# Antibody variants against 4a-hydroxytetrahydrobiopterin dehydratase

Target, 4a-hydroxytetrahydrobiopterin dehydratase from Bacillales: MEDVKVQAEKMDGWSVENEVVIRKFKFVKYLDGISFAEKIGTYAESVQHHPFISIDYTTVTVSWTTHSKNALTEKDIAAAKACNNLYRLFN

Starting antibody Fv, numbered sequentially along each chain: VH: QITLKESGPTLVKPTQTLTLTCTVSGFSLYAYGVHWIRQPPGKALEWLGVILLTGKAHYNAAFMSRLTITKDNSKNQVVLTMNNMDPVDTATYYCARQDEITGALDYWGQGTLVTVSS VL: DIQMTQSPSSLSASVGDRVTITCKASQDIDDYLAWYQQKPGKAPKLLIYDATSRQTGVPDRFSGSGYGTDFTFTISSLQPEDIATYFCQQSYDYPFTFGQGTKLEIK

Modelled complex:
């Protein structure tokens, strides 16, 4: 059994809470946060694995979990990494 | 169809300023970053810089004092400006799109050879 | 800057041979590594991204492996149209940097 929680804790900017990985992303412009959320949505559709996204002005909070397992899986690790890569396009 | 094309002068004299335009089609500069890379004849590729989808630019420190990258999203144009050209700057100049997920340079222009000579 | 050291600098092989090229990063770059093919007079073409993933339309004979600092690019059965120079490139940190290239020729 691979320990996905250990992998999640090593990812830059993400924290683990109750089988969920969460990260807040900061932006200078509100619409950059909206564009970021749209790109995450496009990724989520392509892999058929979807996050919770919250937008509070220029802060976008994203969380991932595997609902069918009530746990973190490799899909959540891959998704968190994809978010980090997308964020690099804004900074 | 995704394309990038470099245009500008092919011959520049030492000390002059080079201006190259990358015209893109098939994707939006609102959504993708564009990089500039050069390749001196017979030598390795050398990364010059990037303009991100936000309009923020990052430059290779070796060129930072004389390099500017700008864009006009609505015109699908990214512009490289390099001051004080020298014969060692003779190279093929490419623009390339950065993939939105992987960060790899997934589409490149054909390149334009710029010769710096008296 | 992250240096990318590629070996060998040139390679001669026969059609059908297995070809292996290595790339070493001067620091840990996770899997932020790409492989490009460049034919004479042409722009580079992306073959492999994220160290191991094949770009759409790239034949199955091209593959990549590695993580961290040591990376390998493989052509499982060399074809005549694979004559080119191959480059690795890291995208872990700015400035992006390329290996010096491996020129592949057919015997």
């Amino acid at each position: 059994m691979e320990d996905v929680k250990v992998q999640a804790e090593k990812m830059d900017g993400w924290s683990v809470e109750n089988e969920v990985v969460i990260r807040k992303f900061k932006f200078v412009k509100y619409l950059d946060g909206i564009s970021f959320a749209e790109k995450i949505g496009t990724y989520a559709e392509s892999v058929q694995h979807h996050p919770f996204i919250s937008i509070d002005y220029t802060t976008v909070t994203v969380s991932w979990t595997t609902h069918s397992k009530n746990a973190l899986t490799e899909k959540d690790i891959a998704a968190a990494k994809a978010c980090n890569n997308l964020y690099r396009l804004f900074n | 169809q995704i394309t990038l094309k470099e245009s500008g002068p092919t011959l520049v004299k030492p000390t002059q300023t080079l201006t190259l335009t990358c015209t893109v089609s098939g994707f939006s500069l609102y959504a993708y970053g564009v990089h500039w890379i050069r390749q001196p004849p017979g030598k390795a590729l050398e990364w010059l810089g990037v303009i991100l989808l936000t309009g923020k630019a990052h430059y290779n420190a070796a060129f930072m004092s004389r390099l500017t990258i700008t864009k006009d999203n609505s015109k699908n144009q990214v512009v490289l400006t390099m001051n004080n050209m020298d014969p060692v700057d003779t190279a093929t100049y490419y623009c390339a799109r950065q993939d939105e997920i992987t960060g790899a340079l997934d589409y490149w222009g054909q390149g334009t050879l710029v010769t710096v000579s008296s | 800057d992250i240096q990318m050291t590629q070996s060998p600098s040139s390679l001669s092989a026969s059609v059908g041979d297995r070809v292996t090229i290595t790339c070493k990063a001067s620091q840990d770059i996770d899997d932020y590594l790409a492989w490009y093919q460049q034919k004479p007079g042409k722009a580079p073409k992306l073959l492999i991204y994220d160290a191991t993933s094949r770009q759409t339309g790239v034949p199955d004979r091209f593959s990549g492996s590695g993580y961290g600092t040591d990376f390998t690019f493989t052509i499982s059965s060399l074809q005549p149209e694979d004559i080119a120079t191959y480059f690795c490139q890291q995208s872990y940190d700015y400035p992006f940097t390329f290996g010096q290239g491996t020129k592949l020729e057919i015997k």

All structures and binding changes here are computed predictions, not measurements.

## 1. Heavy-chain Leu53

How does the heavy-chain p.Leu53Lys variant bind compared with its parent, the starting antibody?

Prediction: It binds more weakly. In CDR-H2, Leu53 rests against target Leu89 and Phe90. The variant cannot be placed reliably, but a charge probably suits this hydrophobic patch poorly. The parent changes only when a variant improves on it.

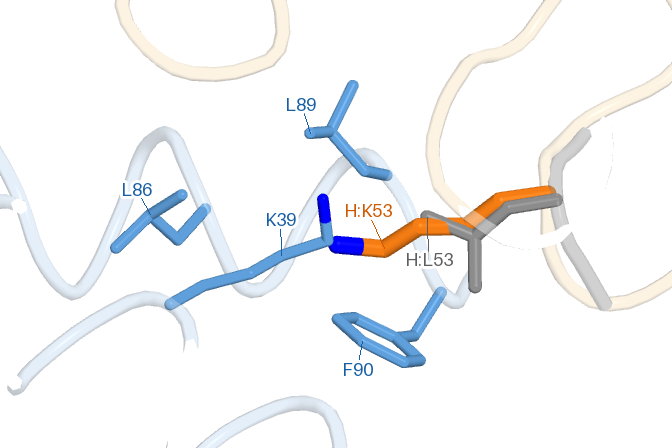
Heavy-chain p.Leu53Lys overlaid on the parent's pose (old side chain gray, new orange), with target Lys39, Leu86, Leu89 and Phe90 in blue. Only one of the repeated predictions is pictured each time, with dashes for its possible hydrogen bonds; a bond that most other predictions lack is treated as absent in the text.

## 2. Heavy-chain Leu52 and Leu53, light-chain Tyr94

What happens to binding with heavy-chain p.Leu52Lys and p.Leu53Pro plus light-chain p.Tyr94Lys?

Prediction: Binding decreases. The parent's two leucines cover target Leu89, Phe90 and Asn91, while its Tyr94 grazes target Arg88. Lost hydrophobic packing is plausible, but there is no dependable structure and no swap is isolated.

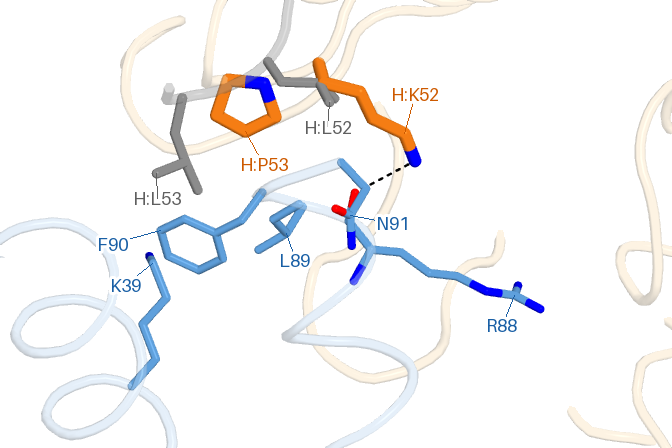
Heavy-chain p.Leu52Lys and p.Leu53Pro near target Leu89, Phe90 and Asn91.

## 3. Heavy-chain Gly103

Is there any binding benefit from heavy-chain p.Gly103Leu?

Prediction: Yes, a large computed benefit. Glycine in CDR-H3 makes no consistent contact, whereas leucine lies against target Asn85 and Arg88, probably filling vacant space. Heavy-chain Glu100 replaces Gln98 against target Leu89, and light-chain Tyr92 loses its backbone hydrogen bond to target Arg88. This variant becomes the parent.

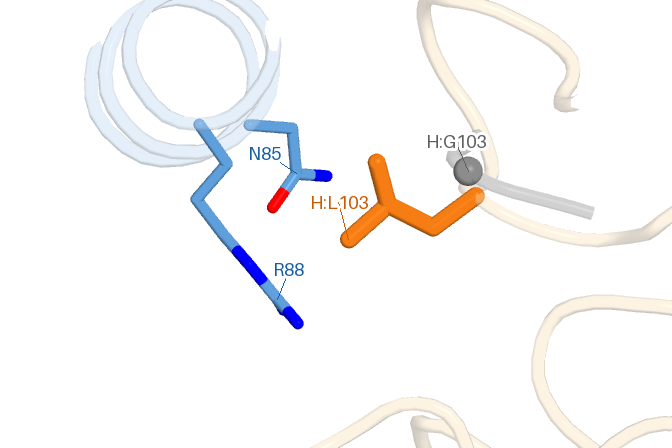
Heavy-chain p.Gly103Leu beside target Asn85 and Arg88.

## 4. Heavy-chain His58

How does heavy-chain p.His58Tyr compare with the parent?

Prediction: It binds about equally. Either CDR-H2 ring contacts target Asn91 and hydrogen-bonds to its backbone, so the two appear interchangeable. Histidine stays.

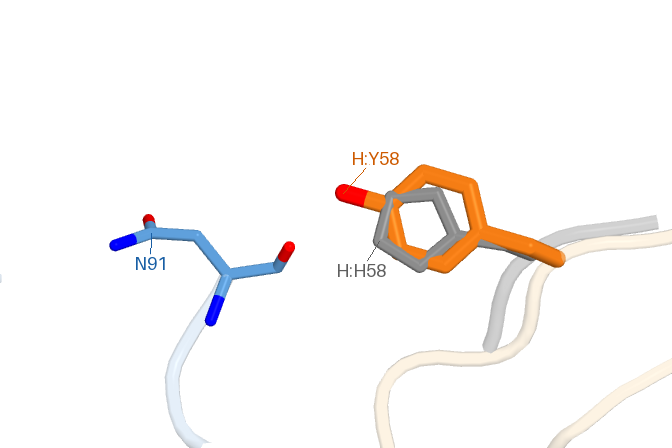
Heavy-chain p.His58Tyr beside target Asn91.

## 5. Heavy-chain Glu100, light-chain Asp31 and Tyr32

What happens when heavy-chain p.Glu100Gln joins light-chain p.Asp31Ser and p.Tyr32Phe?

Prediction: Binding decreases. Both salt bridges go: Gln100 merely contacts target Lys39, and Ser31 hydrogen-bonds to target Lys81. Phe32 loses tyrosine's hydrogen bond to target Asn85 and its packing against Lys81. These losses may outweigh contacts gained elsewhere, though each swap's share is unknown.

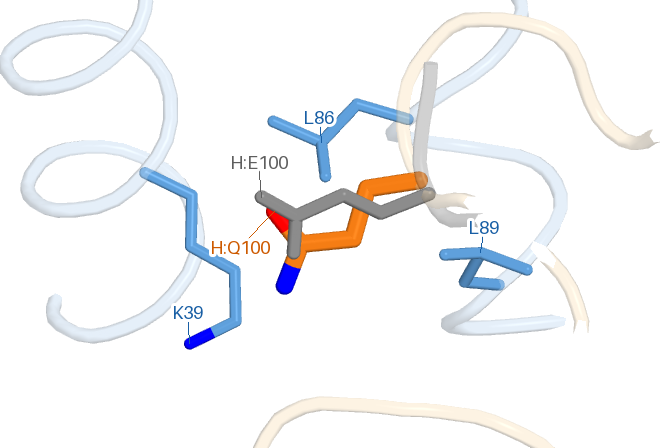
Heavy-chain p.Glu100Gln near target Lys39, Leu86 and Leu89.

## 6. Heavy-chain Glu100

Does heavy-chain p.Glu100Gly benefit binding?

Prediction: Yes, a benefit is expected. The salt bridge to target Lys39 and packing against Leu89 give way to a hydrogen bond between glycine's backbone and that of target Leu86. Light-chain Tyr92 also regains its bond to target Arg88. Glycine may let CDR-H3 settle closer to the helix. The swap is kept.

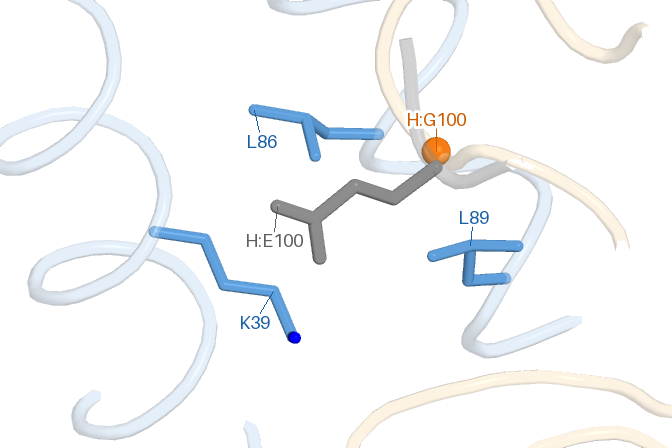
Heavy-chain p.Glu100Gly near target Lys39, Leu86 and Leu89.

## 7. Heavy-chain Ile101

How does heavy-chain p.Ile101Leu bind relative to the parent?

Prediction: It binds much as the parent does. Both isomers nestle against target Tyr43 and Leu86 and make a backbone hydrogen bond to Asn85, so the branching point seems unimportant. Isoleucine stays.

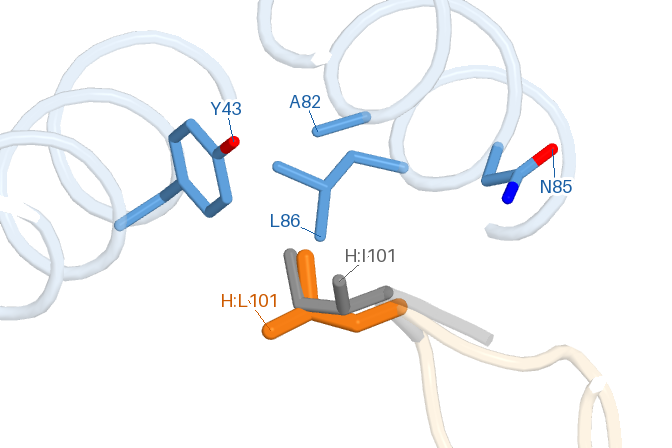
Heavy-chain p.Ile101Leu among target Tyr43, Ala82, Asn85 and Leu86.

## 8. Heavy-chain Leu53, His58 and Leu103

What do heavy-chain p.Leu53Ile, p.His58Phe and p.Leu103Ser together do to binding?

Prediction: Binding falls. Ile53 preserves the packing and adds a backbone hydrogen bond to target Leu89. However, Phe58 loses the hydrogen bond to target Asn91, and little Ser103 only skims target Asn85 and Arg88. Variant 3 makes the loss of Leu103 a likely contributor, though it is not isolated here.

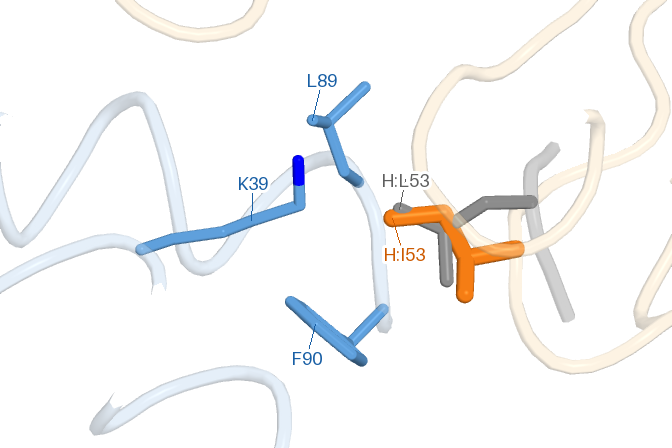
Heavy-chain p.Leu53Ile near target Lys39, Leu89 and Phe90.

## 9. Heavy-chain Gly33

Is anything gained from heavy-chain p.Gly33Ala?

Prediction: Yes, modelled binding improves. This CDR-H1 glycine has no lasting contact, and alanine only brushes target Leu89. That hardly explains the gain, although alanine might stiffen the loop. The swap carries forward.

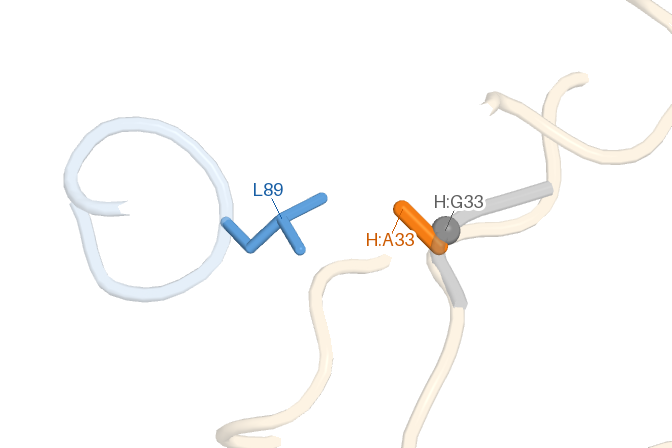
Heavy-chain p.Gly33Ala beside target Leu89.

## 10. Heavy-chain Gly100, Ile101 and Leu103

How does a variant with heavy-chain p.Gly100Leu, p.Ile101Phe and p.Leu103Tyr compare with the parent?

Prediction: It binds far more weakly. Leu100 presses against target Lys39 and Leu86, Phe101 additionally reaches target Ala82, and Tyr103 adds a hydrogen bond to target Arg88. Meanwhile, heavy-chain Ala31 loses its backbone bond to target Lys39. Despite the added contacts, three bulkier residues may overcrowd CDR-H3.

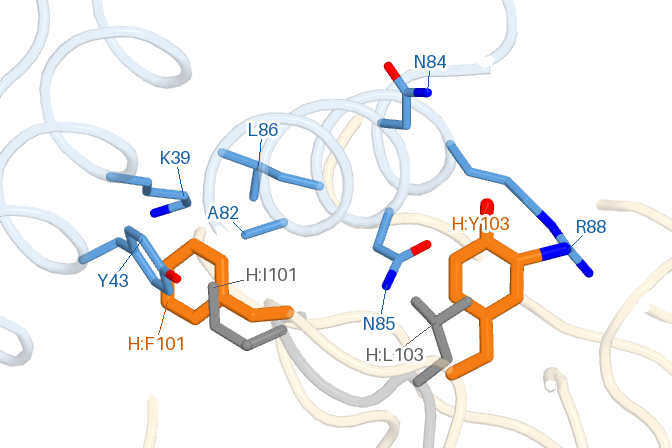
Heavy-chain p.Ile101Phe and p.Leu103Tyr among target Tyr43, Ala82, Asn85, Leu86 and Arg88.

## 11. Light-chain Tyr32

What happens to binding with light-chain p.Tyr32Arg?

Prediction: Binding decreases. In CDR-L1, tyrosine lies against target Lys81 and Asn85 and hydrogen-bonds to the latter. Arginine keeps that bond but loses the packing, and its positive charge probably repels nearby Lys81.

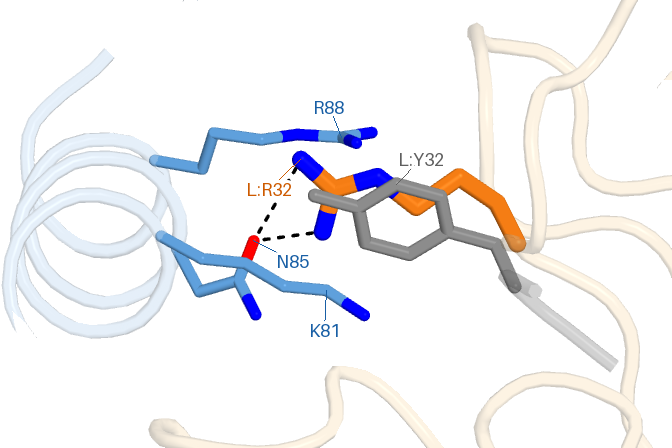
Light-chain p.Tyr32Arg near target Lys81, Asn85 and Arg88.

## 12. Heavy-chain Lys56

Is there any benefit from heavy-chain p.Lys56Asn?

Prediction: No clear benefit or harm. This CDR-H2 lysine scarcely reaches target Asn91, and asparagine holds no contact, suggesting a peripheral position. Lysine stays.

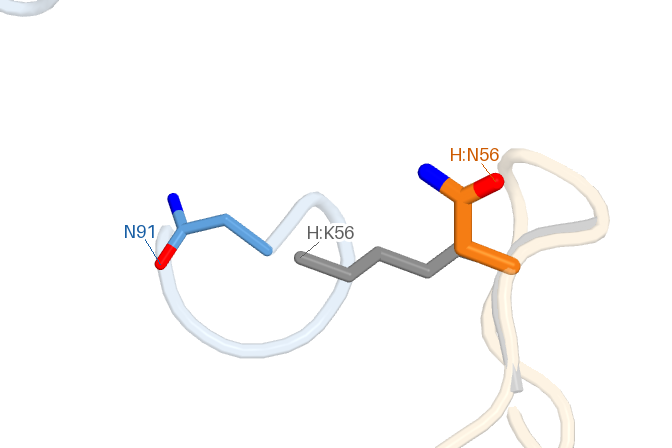
Heavy-chain p.Lys56Asn with target Asn91.

## 13. Heavy-chain Ala31

How does heavy-chain p.Ala31Gly compare with the parent?

Prediction: It binds about as well. The hydrogen bond to target Lys39 comes from the CDR-H1 backbone and survives removal of the methyl group. The parent is unchanged.

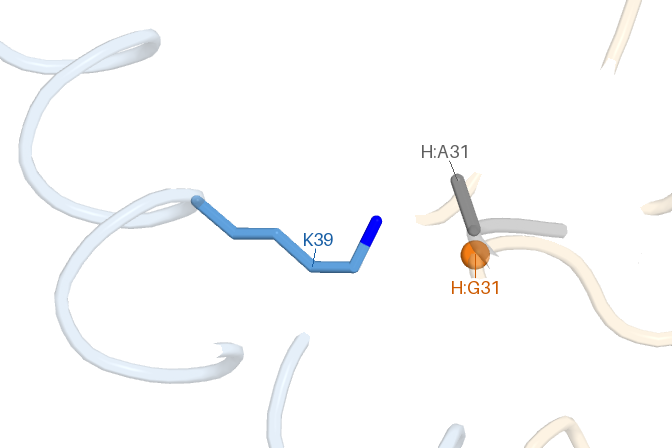
Heavy-chain p.Ala31Gly beside target Lys39.

## 14. Light-chain Tyr32

What does light-chain p.Tyr32Asn do to binding?

Prediction: Binding drops. Asparagine only grazes target Lys81 and loses the hydrogen bond and packing at target Asn85. It is probably too short to replace the ring.

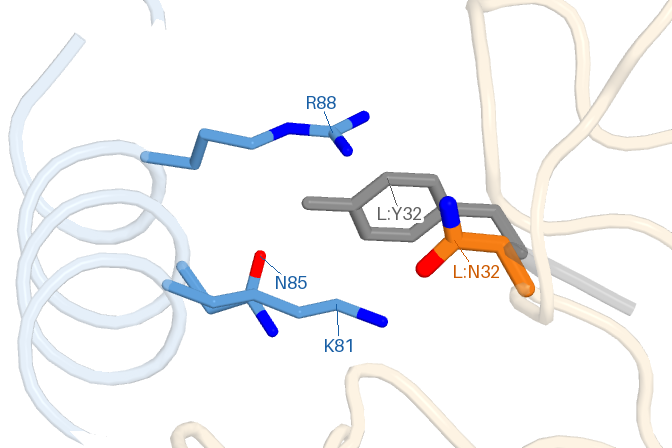
Light-chain p.Tyr32Asn near target Lys81, Asn85 and Arg88.

## 15. Light-chain Tyr32

Does light-chain p.Tyr32Gln offer any binding benefit?

Prediction: None, it is an expected liability. Glutamine retains the hydrogen bond to target Asn85 but not the packing against Lys81 and Asn85. The bond alone appears insufficient.

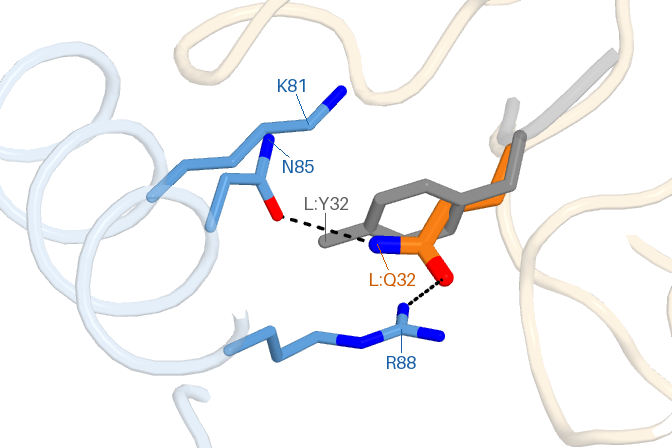
Light-chain p.Tyr32Gln near target Lys81, Asn85 and Arg88.

## 16. Heavy-chain Ile101

How does heavy-chain p.Ile101Arg bind relative to the parent?

Prediction: It binds more weakly. Arginine still meets target Tyr43 but gives up the Leu86 contact and the backbone bond to Asn85. Since leucine is tolerated, this site seems to prefer a compact hydrophobic side chain.

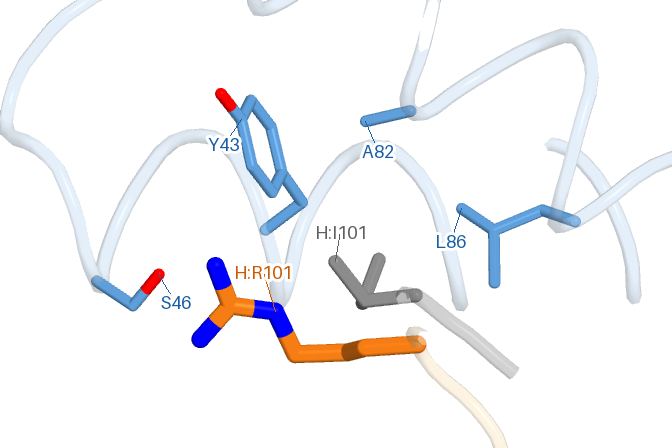
Heavy-chain p.Ile101Arg among target Tyr43, Ser46, Ala82 and Leu86.

## 17. Heavy-chain Gly100

What happens to binding with heavy-chain p.Gly100Ile?

Prediction: Binding decreases. Isoleucine packs against target Leu86 and Leu89, which glycine touches only lightly in the current parent. As glutamate also trails glycine, room or backbone flexibility probably matters more here than side-chain contact.

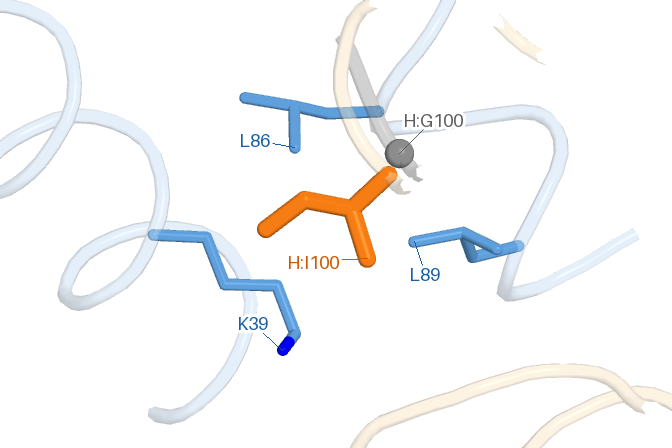
Heavy-chain p.Gly100Ile near target Lys39, Leu86 and Leu89.

## 18. Heavy-chain Ala31 and Gln98, light-chain Gln55

Is there any benefit from heavy-chain p.Ala31Asp and p.Gln98Leu with light-chain p.Gln55Glu?

Prediction: Yes, computed binding improves. Asp31 trades the backbone bond to target Lys39 for a salt bridge, despite the like charge of nearby target Glu38. Heavy-chain position 98 still just brushes target Leu89, and light-chain position 55 still lacks a stable contact. Heavy-chain Leu53 gains packing against target Lys39, while heavy-chain His58 loses its packing against target Asn91. The bridge may help, but no swap earns individual credit. All three are kept.

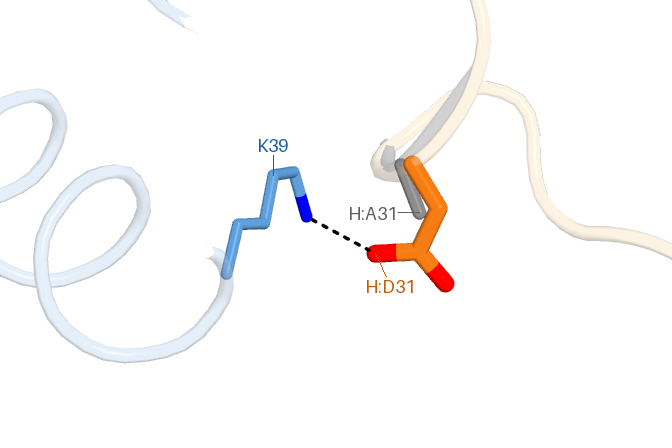
Heavy-chain p.Ala31Asp beside target Lys39.

## What the predictions favor

Variant 18 is the best overall, predicted to bind far better than the start. It carries heavy-chain p.Ala31Asp, p.Gly33Ala, p.Gln98Leu, p.Glu100Gly and p.Gly103Leu, plus light-chain p.Gln55Glu.

Its sequence: VH: QITLKESGPTLVKPTQTLTLTCTVSGFSLYDYAVHWIRQPPGKALEWLGVILLTGKAHYNAAFMSRLTITKDNSKNQVVLTMNNMDPVDTATYYCARLDGITLALDYWGQGTLVTVSS VL: DIQMTQSPSSLSASVGDRVTITCKASQDIDDYLAWYQQKPGKAPKLLIYDATSRETGVPDRFSGSGYGTDFTFTISSLQPEDIATYFCQQSYDYPFTFGQGTKLEIK

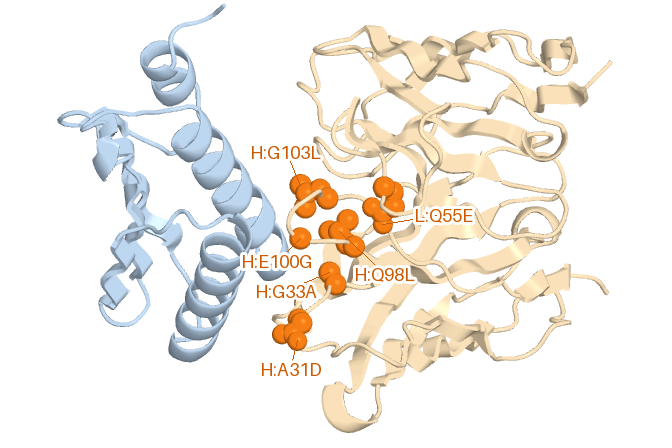
The whole final complex, target pale blue and binder pale orange, with side chains that differ from the start as orange spheres.

The predictions favor hydrophobic packing along the target helix running through Lys81 to Phe90. On the heavy chain, that means leucine at 103 against target Asn85 and Arg88, isoleucine or leucine at 101 against target Tyr43 and Leu86, and leucines at 52 and 53 around target Leu89. Glycine is preferred at heavy-chain 100 and alanine at 33, while 56 and 58 show some tolerance.

Polar contacts frame this core. Light-chain 32 favors tyrosine, which both packs and hydrogen-bonds. In the final model, light-chain Asp31 and Asp50 pair with target Lys81, heavy-chain Asp31 pairs with target Lys39, and the backbones of light-chain Ser91 and Tyr92 hold target Arg88.

The predictions disfavor positive charge at heavy-chain 53 or 101, replacing light-chain Tyr32 with a nonaromatic polar residue, and adding bulk at heavy-chain 100, alone or together with 101 and 103.